Designing a minibinder for a DUF385 domain-containing protein

How can one small protein complement a surface that mixes oily side chains, positive charges and exposed backbone? That is the problem posed by this site on a DUF385 domain-containing protein from a Chloroflexota bacterium. The binder has 72 residues and two helices. All structures and outcomes here are computed predictions, and none has been tested by experiment.

Target sequence: MTTLQGNNPNSPPPPPAWFNKMMLWMLRSPLHGIVSKDIMLITIAGRKSGKKYTLPVSYVREGNKVICSTDRAVRLWWRNLRGGANVTLWLRGKEVTGQATVIYDDPEAIAKGIETMLKYVPRDAKYYNVRLDGGKRPLAEDIAQSAQHRVIVEIKI

Starting binder: EDDELEELQKKLEAAFEAFFDAFFNFLKALEKGGNGNDEEYEPAVDEFSDKFHAFIDAFQSYMEEYFGFDEE

Predicted starting complex, target first:
């Protein structure tokens, strides 16, 4: 066992280093005022490891509730929020603490969450595999289908 | 030999570069903008959105492989 192998913990730098620089550029640009309401950072601790990691996610906000969504089968990060978890958000240039829960086994509630997301940000419909009727109205059948494969994360701030 | 984490890191770096280019293209479109910028603005926003989502996906794939995520 030696330390001369400087690459056994030679992991990539922690994501926040260059990511913070990118986010600062976005927040200082006019893009912040147009799309930043849809994009936040969420910092989550792994349930077993305790290690923290930070992800950019799209969100909508209703008062003190922040809502976001991700794929149930493909993504794993939402699983650390089961049973509730404290999270840190970078939200419109401010760091806030919140309590997150995840809805993953109630298709009607999930569909409602997707409907809320697309009410505020119809442009994102293609990422939910939801077609827009008349350019603005998400198709209910597509929302129901999407709900079978997604989860909703709710964060009280 | 390369492993999965190294390949995901390379993909993440490429996705970040593409996202960064789309971000600067948006800023360039906005700088021209003032006067009739809707035709340049919307395509730049769409490209930024697509590259951002691709970057998010690459980022999450890398992090999940790197940490070995707590699934249980």

Each mutant is made from the current lead, the best design so far, and compared with it. Residues belong to the binder unless marked as the target's.

1. Following Phe52 to Leu, how does the binder compare with the starting design? Result: It is predicted to bind far better and becomes the current lead. Either side chain at this second-helix position rests against target Ile39, while Asp70 loses its hydrogen bonds to the backbone of target Arg47 and Lys48. The smaller leucine may fit this hydrophobic spot more easily, but the contacts do not explain so large a gain.

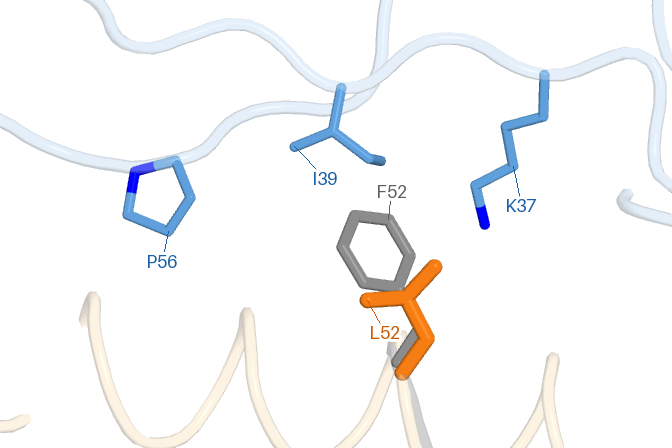
Phe52 to Leu, with the old side chain gray, the new one orange, and target Lys37, Ile39 and Pro56 blue. These views use one predicted model apiece and draw its polar contacts as dashes; the text goes by what most predictions agree on, which may be fewer bonds.

2. Would the mutant with Gln9 to Arg, Phe26 to Tyr, Val45 to Pro and Phe69 to Trp be a stronger or weaker candidate? Result: Far weaker, the prediction suggests, so it is dropped. Trp69 touches more of the target than phenylalanine did, but Pro45 only grazes target Arg123, and Glu42 loses its salt bridge to that arginine. Proline may disturb the second helix, though no single mutation can be blamed.

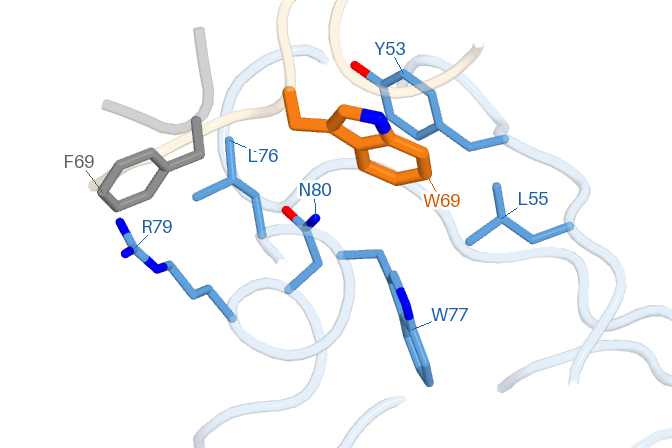
Phe69 to Trp beside target Tyr53, Leu55, Leu76 and Trp77.

3. Would Ser49 to Trp help or hurt the interaction? Result: It hurts the modelled interaction, and serine stays. On the second helix, Ser49 hydrogen-bonds to target Tyr127, whereas tryptophan lies against target Asp38 and Arg123. Both Glu42 and Asp46 lose their salt bridges to that arginine, suggesting that the bulky ring intrudes on a polar network suited to a small hydroxyl.

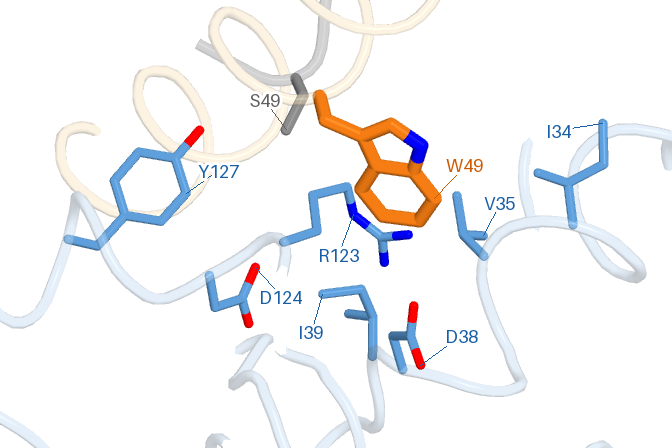
Ser49 to Trp among target Asp38, Arg123, Asp124 and Tyr127.

4. Do Asp2 to Leu, Phe59 to Tyr, Phe67 to Met and Asp70 to Asn give better affinity than the current lead has? Result: Yes, better predicted affinity, and all four carry forward. Tyr59, on the second helix, keeps the ring contact with target Pro56 and adds a hydrogen bond to target Asn20. Met67 still meets target Tyr53, while positions 2 and 70 have no lasting contact before or after. The added hydroxyl is a plausible contributor, but it is not tested alone.

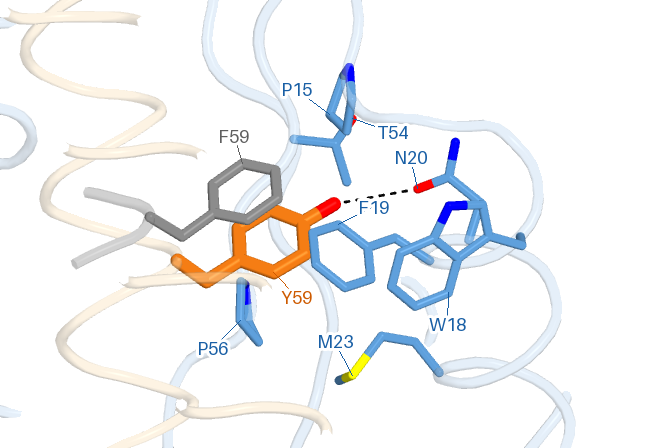
Phe59 to Tyr near target Phe19, Asn20, Met23 and Pro56.

5. Does the binder bind better with Gln60 to Arg? Result: No, it is predicted to bind far worse, so glutamine stays. From the second helix, Gln60 hydrogen-bonds to target Trp77 and the backbone of target Pro56. Arginine lies against target Pro56 and Val57 without either bond, the binder shifts, and Glu42 loses its salt bridge to target Arg123. A longer, positive side chain probably suits this spot poorly, since the glutamine sits against target Arg75.

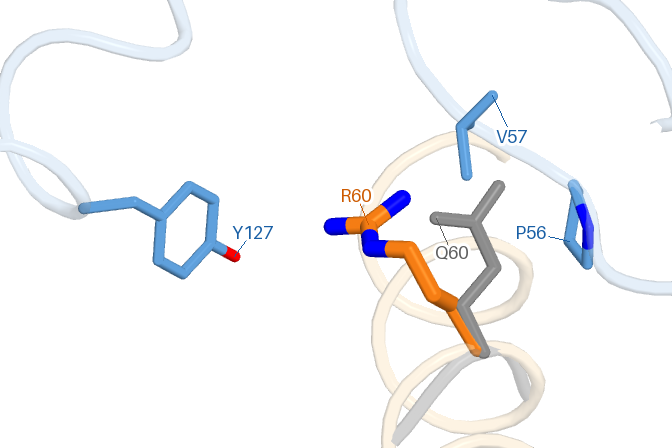
Gln60 to Arg near target Pro56, Val57 and Tyr127, with the old binder overlaid on the new pose.

6. Following Phe16 to Gly and Ser49 to Trp, how does the binder compare with the current lead? Result: Its computed binding is worse, and neither mutation is kept. Glycine removes the first-helix ring that touched target Trp18, Phe19 and Met22. Trp49 again replaces hydrogen bonding to target Tyr127, and both salt bridges to target Arg123 disappear. Because Trp49 is unfavorable alone, the cost of Gly16 is unclear.

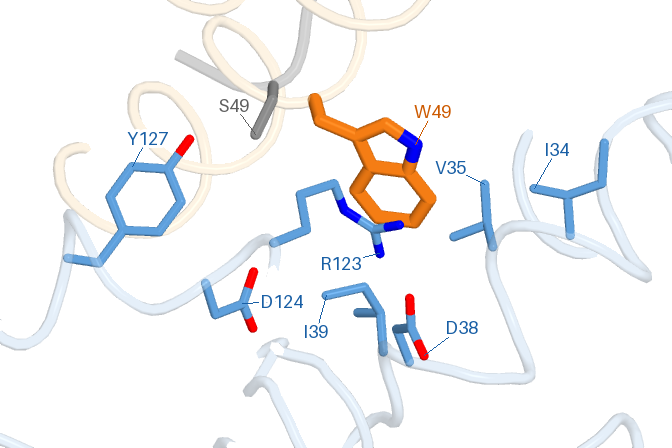
Ser49 to Trp beside target Asp38, Arg123 and Tyr127.

7. Would the Glu13 to Thr mutant be a stronger or weaker candidate? Result: Neither; it is predicted to be about equivalent, and the current lead stands. Glu13, on the first helix, only brushes target Phe19, and threonine finds no stable partner. There seems to be little at stake here in this pose.

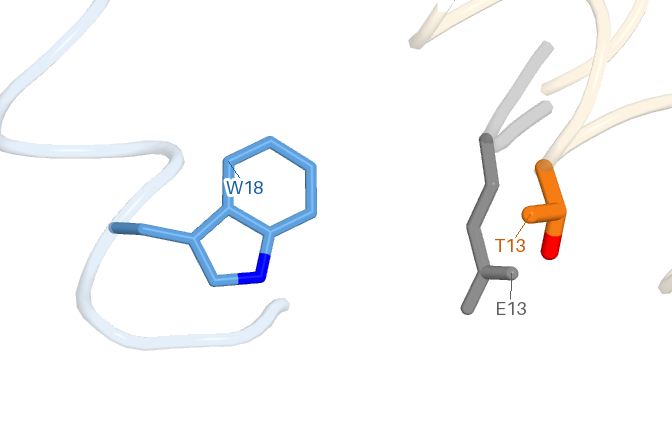
Glu13 to Thr near target Trp18.

8. Would Leu2 to Gln, Phe55 to Tyr, Glu64 to Lys and Glu72 to Met help or hurt? Result: They hurt greatly in the prediction and are discarded. The mutant cannot be placed reliably, so its contacts are unknown. In the current lead, Phe55 touches target Met23, Glu72 touches target Lys48, and Glu64 forms a salt bridge with target Arg75 and hydrogen bonds to the backbone of target Leu76 and Trp77. Reversing the charge at 64 is a reasonable suspect, although the other mutations may contribute.

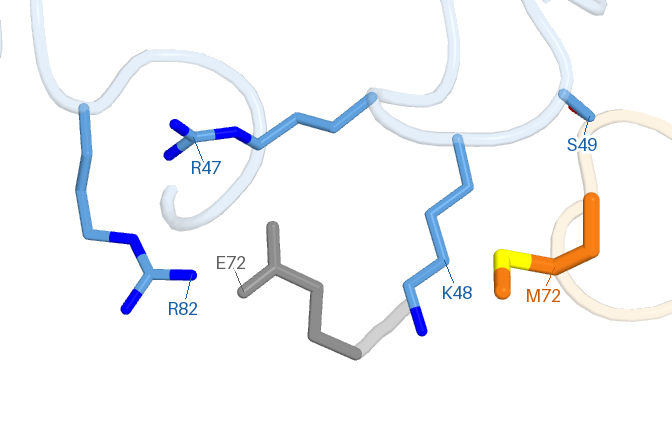
Glu72 to Met near target Arg47, Lys48 and Arg82, with the mutant overlaid on the earlier pose.

9. Do Phe19 to Val and Glu71 to Met improve affinity? Result: No, predicted affinity is about equal, and neither is adopted. Valine preserves the first helix's contact with target Met26, so a smaller hydrophobic group appears adequate there. Near the binder's tail, Glu71 only grazes target Lys48, and methionine makes no lasting contact.

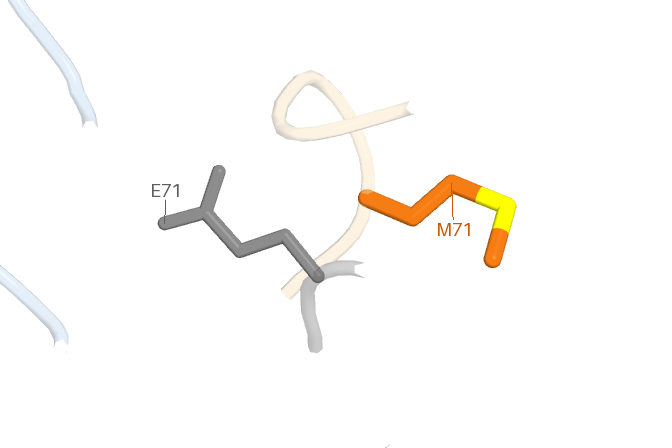
Glu71 to Met, with the old binder overlaid on the new pose and no target residue close enough to draw.

10. Does the binder bind better with Phe23 to Ala and Glu64 to Asp? Result: No, modelled binding is about the same, and the current lead is unchanged. Alanine gives up most of the first-helix ring's contact with target Trp25 and Leu31. Asp64 preserves the salt bridge to target Arg75 and the bonds to the neighboring backbone. The two mutations could each be neutral or could offset one another.

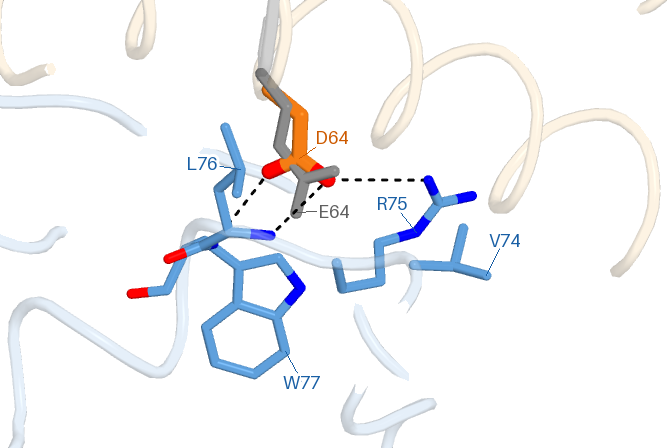
Glu64 to Asp beside target Val74, Arg75, Leu76 and Trp77.

11. Following Glu13 to Ile, Leu52 to Phe, Glu71 to Pro and Glu72 to Leu, how does binding compare? Result: It is predicted to be far worse, and the set is rejected. Phe52 touches target Val35 as well as Ile39, but Ser49 loses its backbone hydrogen bond to target Tyr127. The tail sheds two acids beside a basic patch, trading contact with target Lys48 for Pro71 against target Arg79. Restoring phenylalanine reverses the first mutant's favorable change and may account for some of the loss.

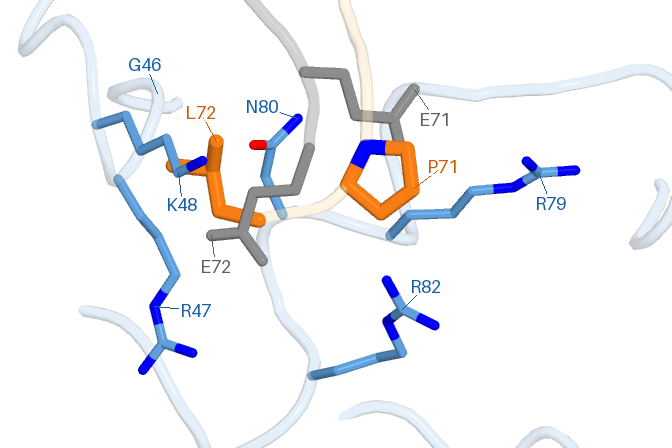
Glu71 to Pro and Glu72 to Leu near target Arg47, Lys48, Arg79 and Arg82, with the old binder overlaid on the new pose.

12. Would Ser61 to Ala with Glu64 to Asp make a stronger or weaker candidate? Result: Stronger, by prediction, and this becomes the current lead. Ala61 gives up a hydrogen bond to target Arg75, while Asp64 keeps the salt bridge and backbone bonds with a shorter reach. The binder shifts, bringing first-helix Gln9 against target Pro16 and Phe19, and Leu12 against target Met22. This new seating may explain the gain. Asp64 brought no net benefit alongside Ala23, so neither mutation can take sole credit.

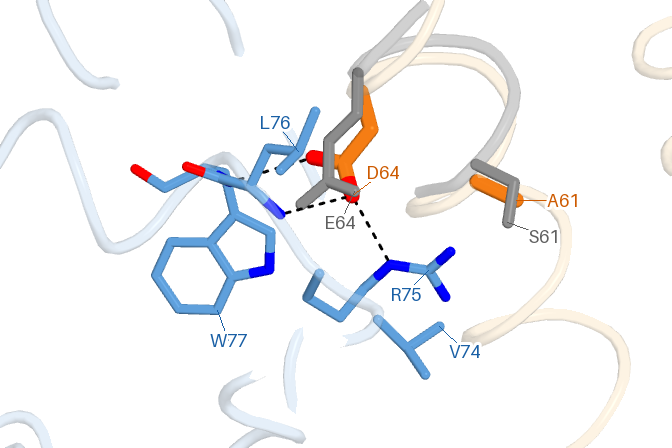
Ser61 to Ala and Glu64 to Asp beside target Arg75, Leu76 and Trp77.

13. Would Phe26 to Leu and Glu71 to Asp help or hurt? Result: They hurt predicted binding and are not kept. In the current lead's new pose, Glu71 hydrogen-bonds to the backbone of target Arg47, Lys48 and Ser49, and to the side chains of target Ser49 and Tyr53. The shorter aspartate retains all but the bond to target Arg47. On the first helix, Leu26 meets target Leu31 in place of Ile34, and Leu2, Gln9 and Leu12 lose contacts. Either shortened side chain could be responsible.

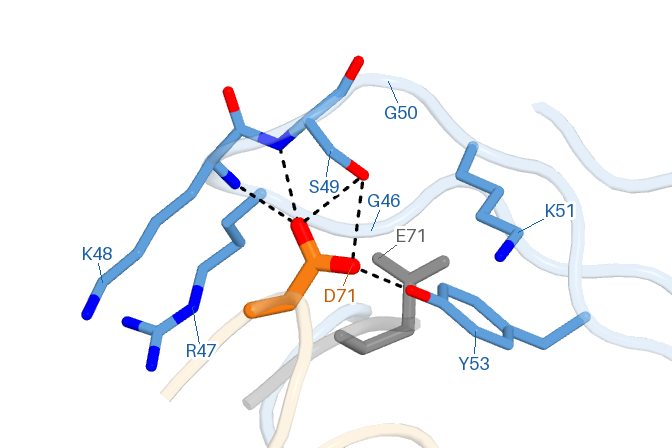
Glu71 to Asp beside target Arg47, Lys48, Ser49 and Tyr53.

14. Do Leu2 to Arg, Leu12 to Phe, Ala61 to Val and Met67 to Leu give better affinity? Result: No, computed affinity is poorer, and the current lead stays. Arg2 loses leucine's contact with target Pro12, and Phe12 keeps target Phe19 but loses target Met22. Val61, like alanine, only skims target Arg75, while Leu67 adds target Leu76. Poorer packing along the first helix may outweigh that addition.

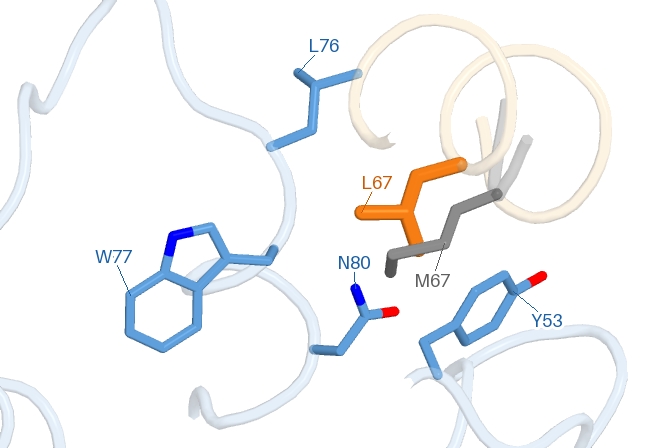
Met67 to Leu near target Tyr53, Leu76, Trp77 and Asn80.

15. Does the binder bind better with Phe20 to Leu? Result: No, it is expected to bind about the same, so phenylalanine remains. Both side chains reach from the first helix to target Trp25, suggesting that this contact does not require an aromatic ring.

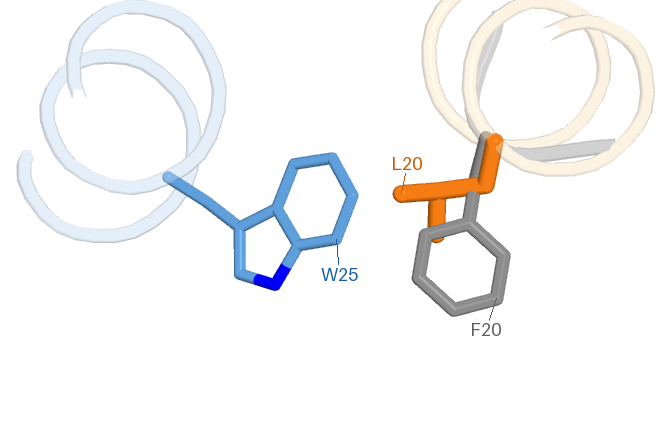
Phe20 to Leu beside target Trp25.

16. Following Phe24 to Asn and Ser49 to Trp, how does the binder compare with the current lead? Result: It binds worse in the prediction and is set aside. Position 24, on the first helix, has no consistent target contact with either side chain. Trp49 presses against target Ile34, Asp38 and Arg123 and forfeits the hydrogen bonds to target Tyr127. Given its effect alone, tryptophan is the likelier cause.

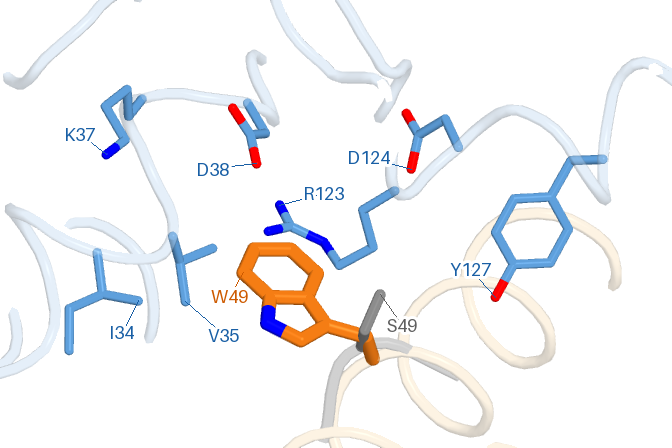
Ser49 to Trp among target Ile34, Asp38, Arg123 and Tyr127.

17. Would the mutant with Ser49 to Trp and Tyr62 to Trp be stronger or weaker? Result: Weaker, as modelled, and neither mutation carries forward. On the second helix, Trp62 keeps target Pro15 but exchanges target Phe19 for Pro16. Trp49 once more loses the bonds to target Tyr127, which could explain the decline and leaves the effect of Trp62 unresolved.

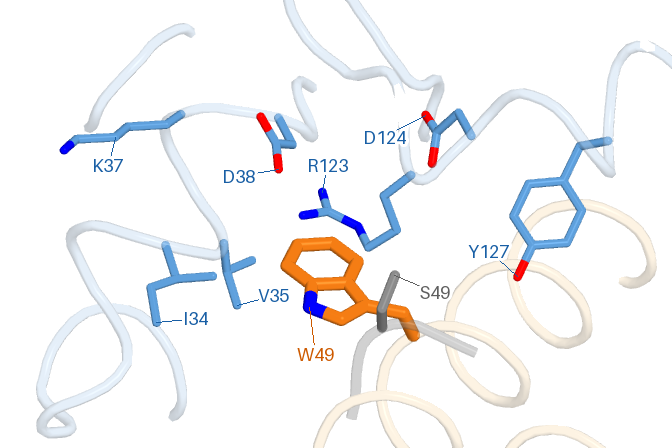
Ser49 to Trp near target Lys37, Asp38, Arg123 and Tyr127.

18. Would His53 to Met and Met63 to Leu help or hurt? Result: They are predicted to hurt, and both are dropped. These second-helix positions keep their partners: target Tyr127 for position 53, and target Tyr53 and Leu55 for position 63. Elsewhere, Phe16, Phe23 and Leu52 lose contact with target Trp25, Pro30 and Leu31, respectively. Altered side-chain shapes may loosen the wider fit, but the local contacts offer no explanation.

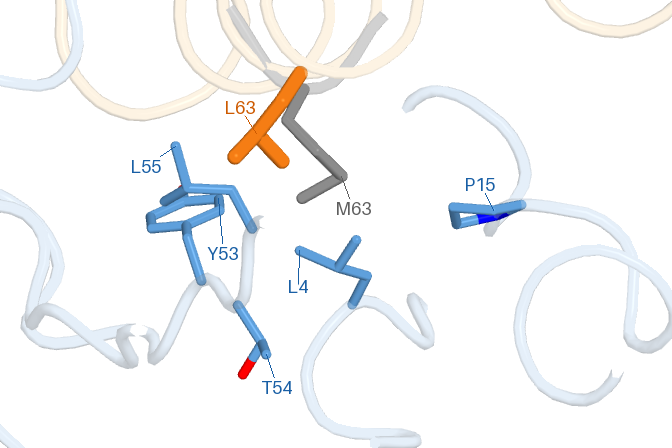
Met63 to Leu near target Pro15, Tyr53, Thr54 and Leu55.

19. Do Leu2 to Lys, Tyr66 to Leu, Glu71 to Lys and Glu72 to Gln give better affinity? Result: No, predicted affinity is poorer, and the current lead holds. Lys71 loses glutamate's whole hydrogen-bond network, Gln72 loses a backbone bond to target Lys48, and the binder shifts. Lys2 leaves target Pro12, and Leu66 no longer reaches target Pro14 and Pro15. A positive charge probably suits the target's basic loop poorly, though lost packing on its prolines may also matter.

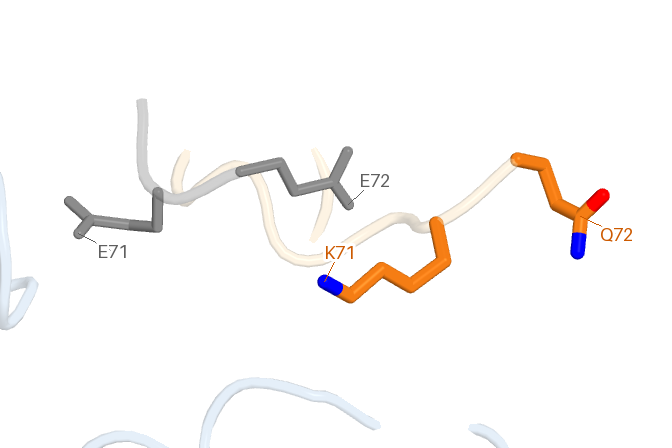
Glu71 to Lys and Glu72 to Gln, with the old binder overlaid on the new pose and no target residue close enough to draw.

The best design overall is mutant 12, which has a confidently modelled interface and is predicted to bind far better than the start. It carries Asp2 to Leu, Phe52 to Leu, Phe59 to Tyr, Ser61 to Ala, Glu64 to Asp, Phe67 to Met and Asp70 to Asn.

Final binder: ELDELEELQKKLEAAFEAFFDAFFNFLKALEKGGNGNDEEYEPAVDEFSDKLHAFIDAYQAYMDEYMGFNEE

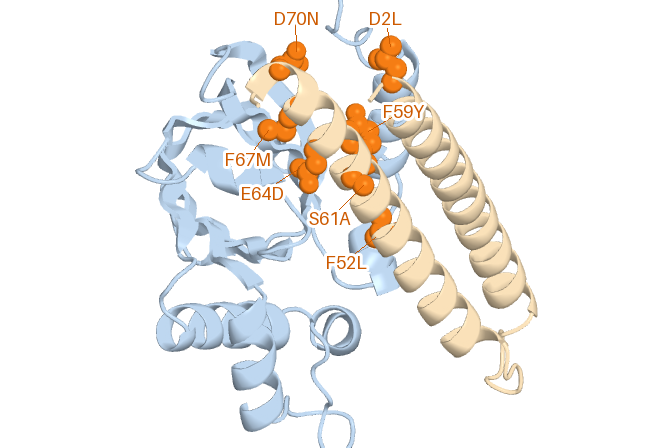
The final complex, with the target pale blue, the binder pale orange, and side chains that differ from the start as orange spheres.

What does this target want from a binder? The predictions favor a long hydrophobic face with well-placed polar groups. Leu12, Phe16, Phe19, Phe23, Phe48, Leu52 and Phe55 cover the target's oily helical surface, from its Phe19 to its Val35. Tyr59, Tyr62, Met63, Tyr66 and Met67 extend that face over the target's proline-rich stretch and the strand bearing its Tyr53 and Leu55. Larger is not always better: leucine is strongly preferred to phenylalanine at 52 and serves about equally at 20.

Among polar positions, the predictions favor a small serine at 49 beside target Tyr127 and a neutral glutamine at 60 bonding to target Pro56 and Trp77. They also favor acids facing the basic patches: Glu42 and Asp46 at target Arg123, Asp50 at target Lys126, Asp57 and Asp64 at target Arg75, and, in the final pose, Glu71 at the loop around target Lys48. The clearest things to avoid are tryptophan at 49, phenylalanine at 52 and arginine at 60. Proline at 45 and lysine at 64 or 71 also look unfavorable, although each appears only alongside other mutations.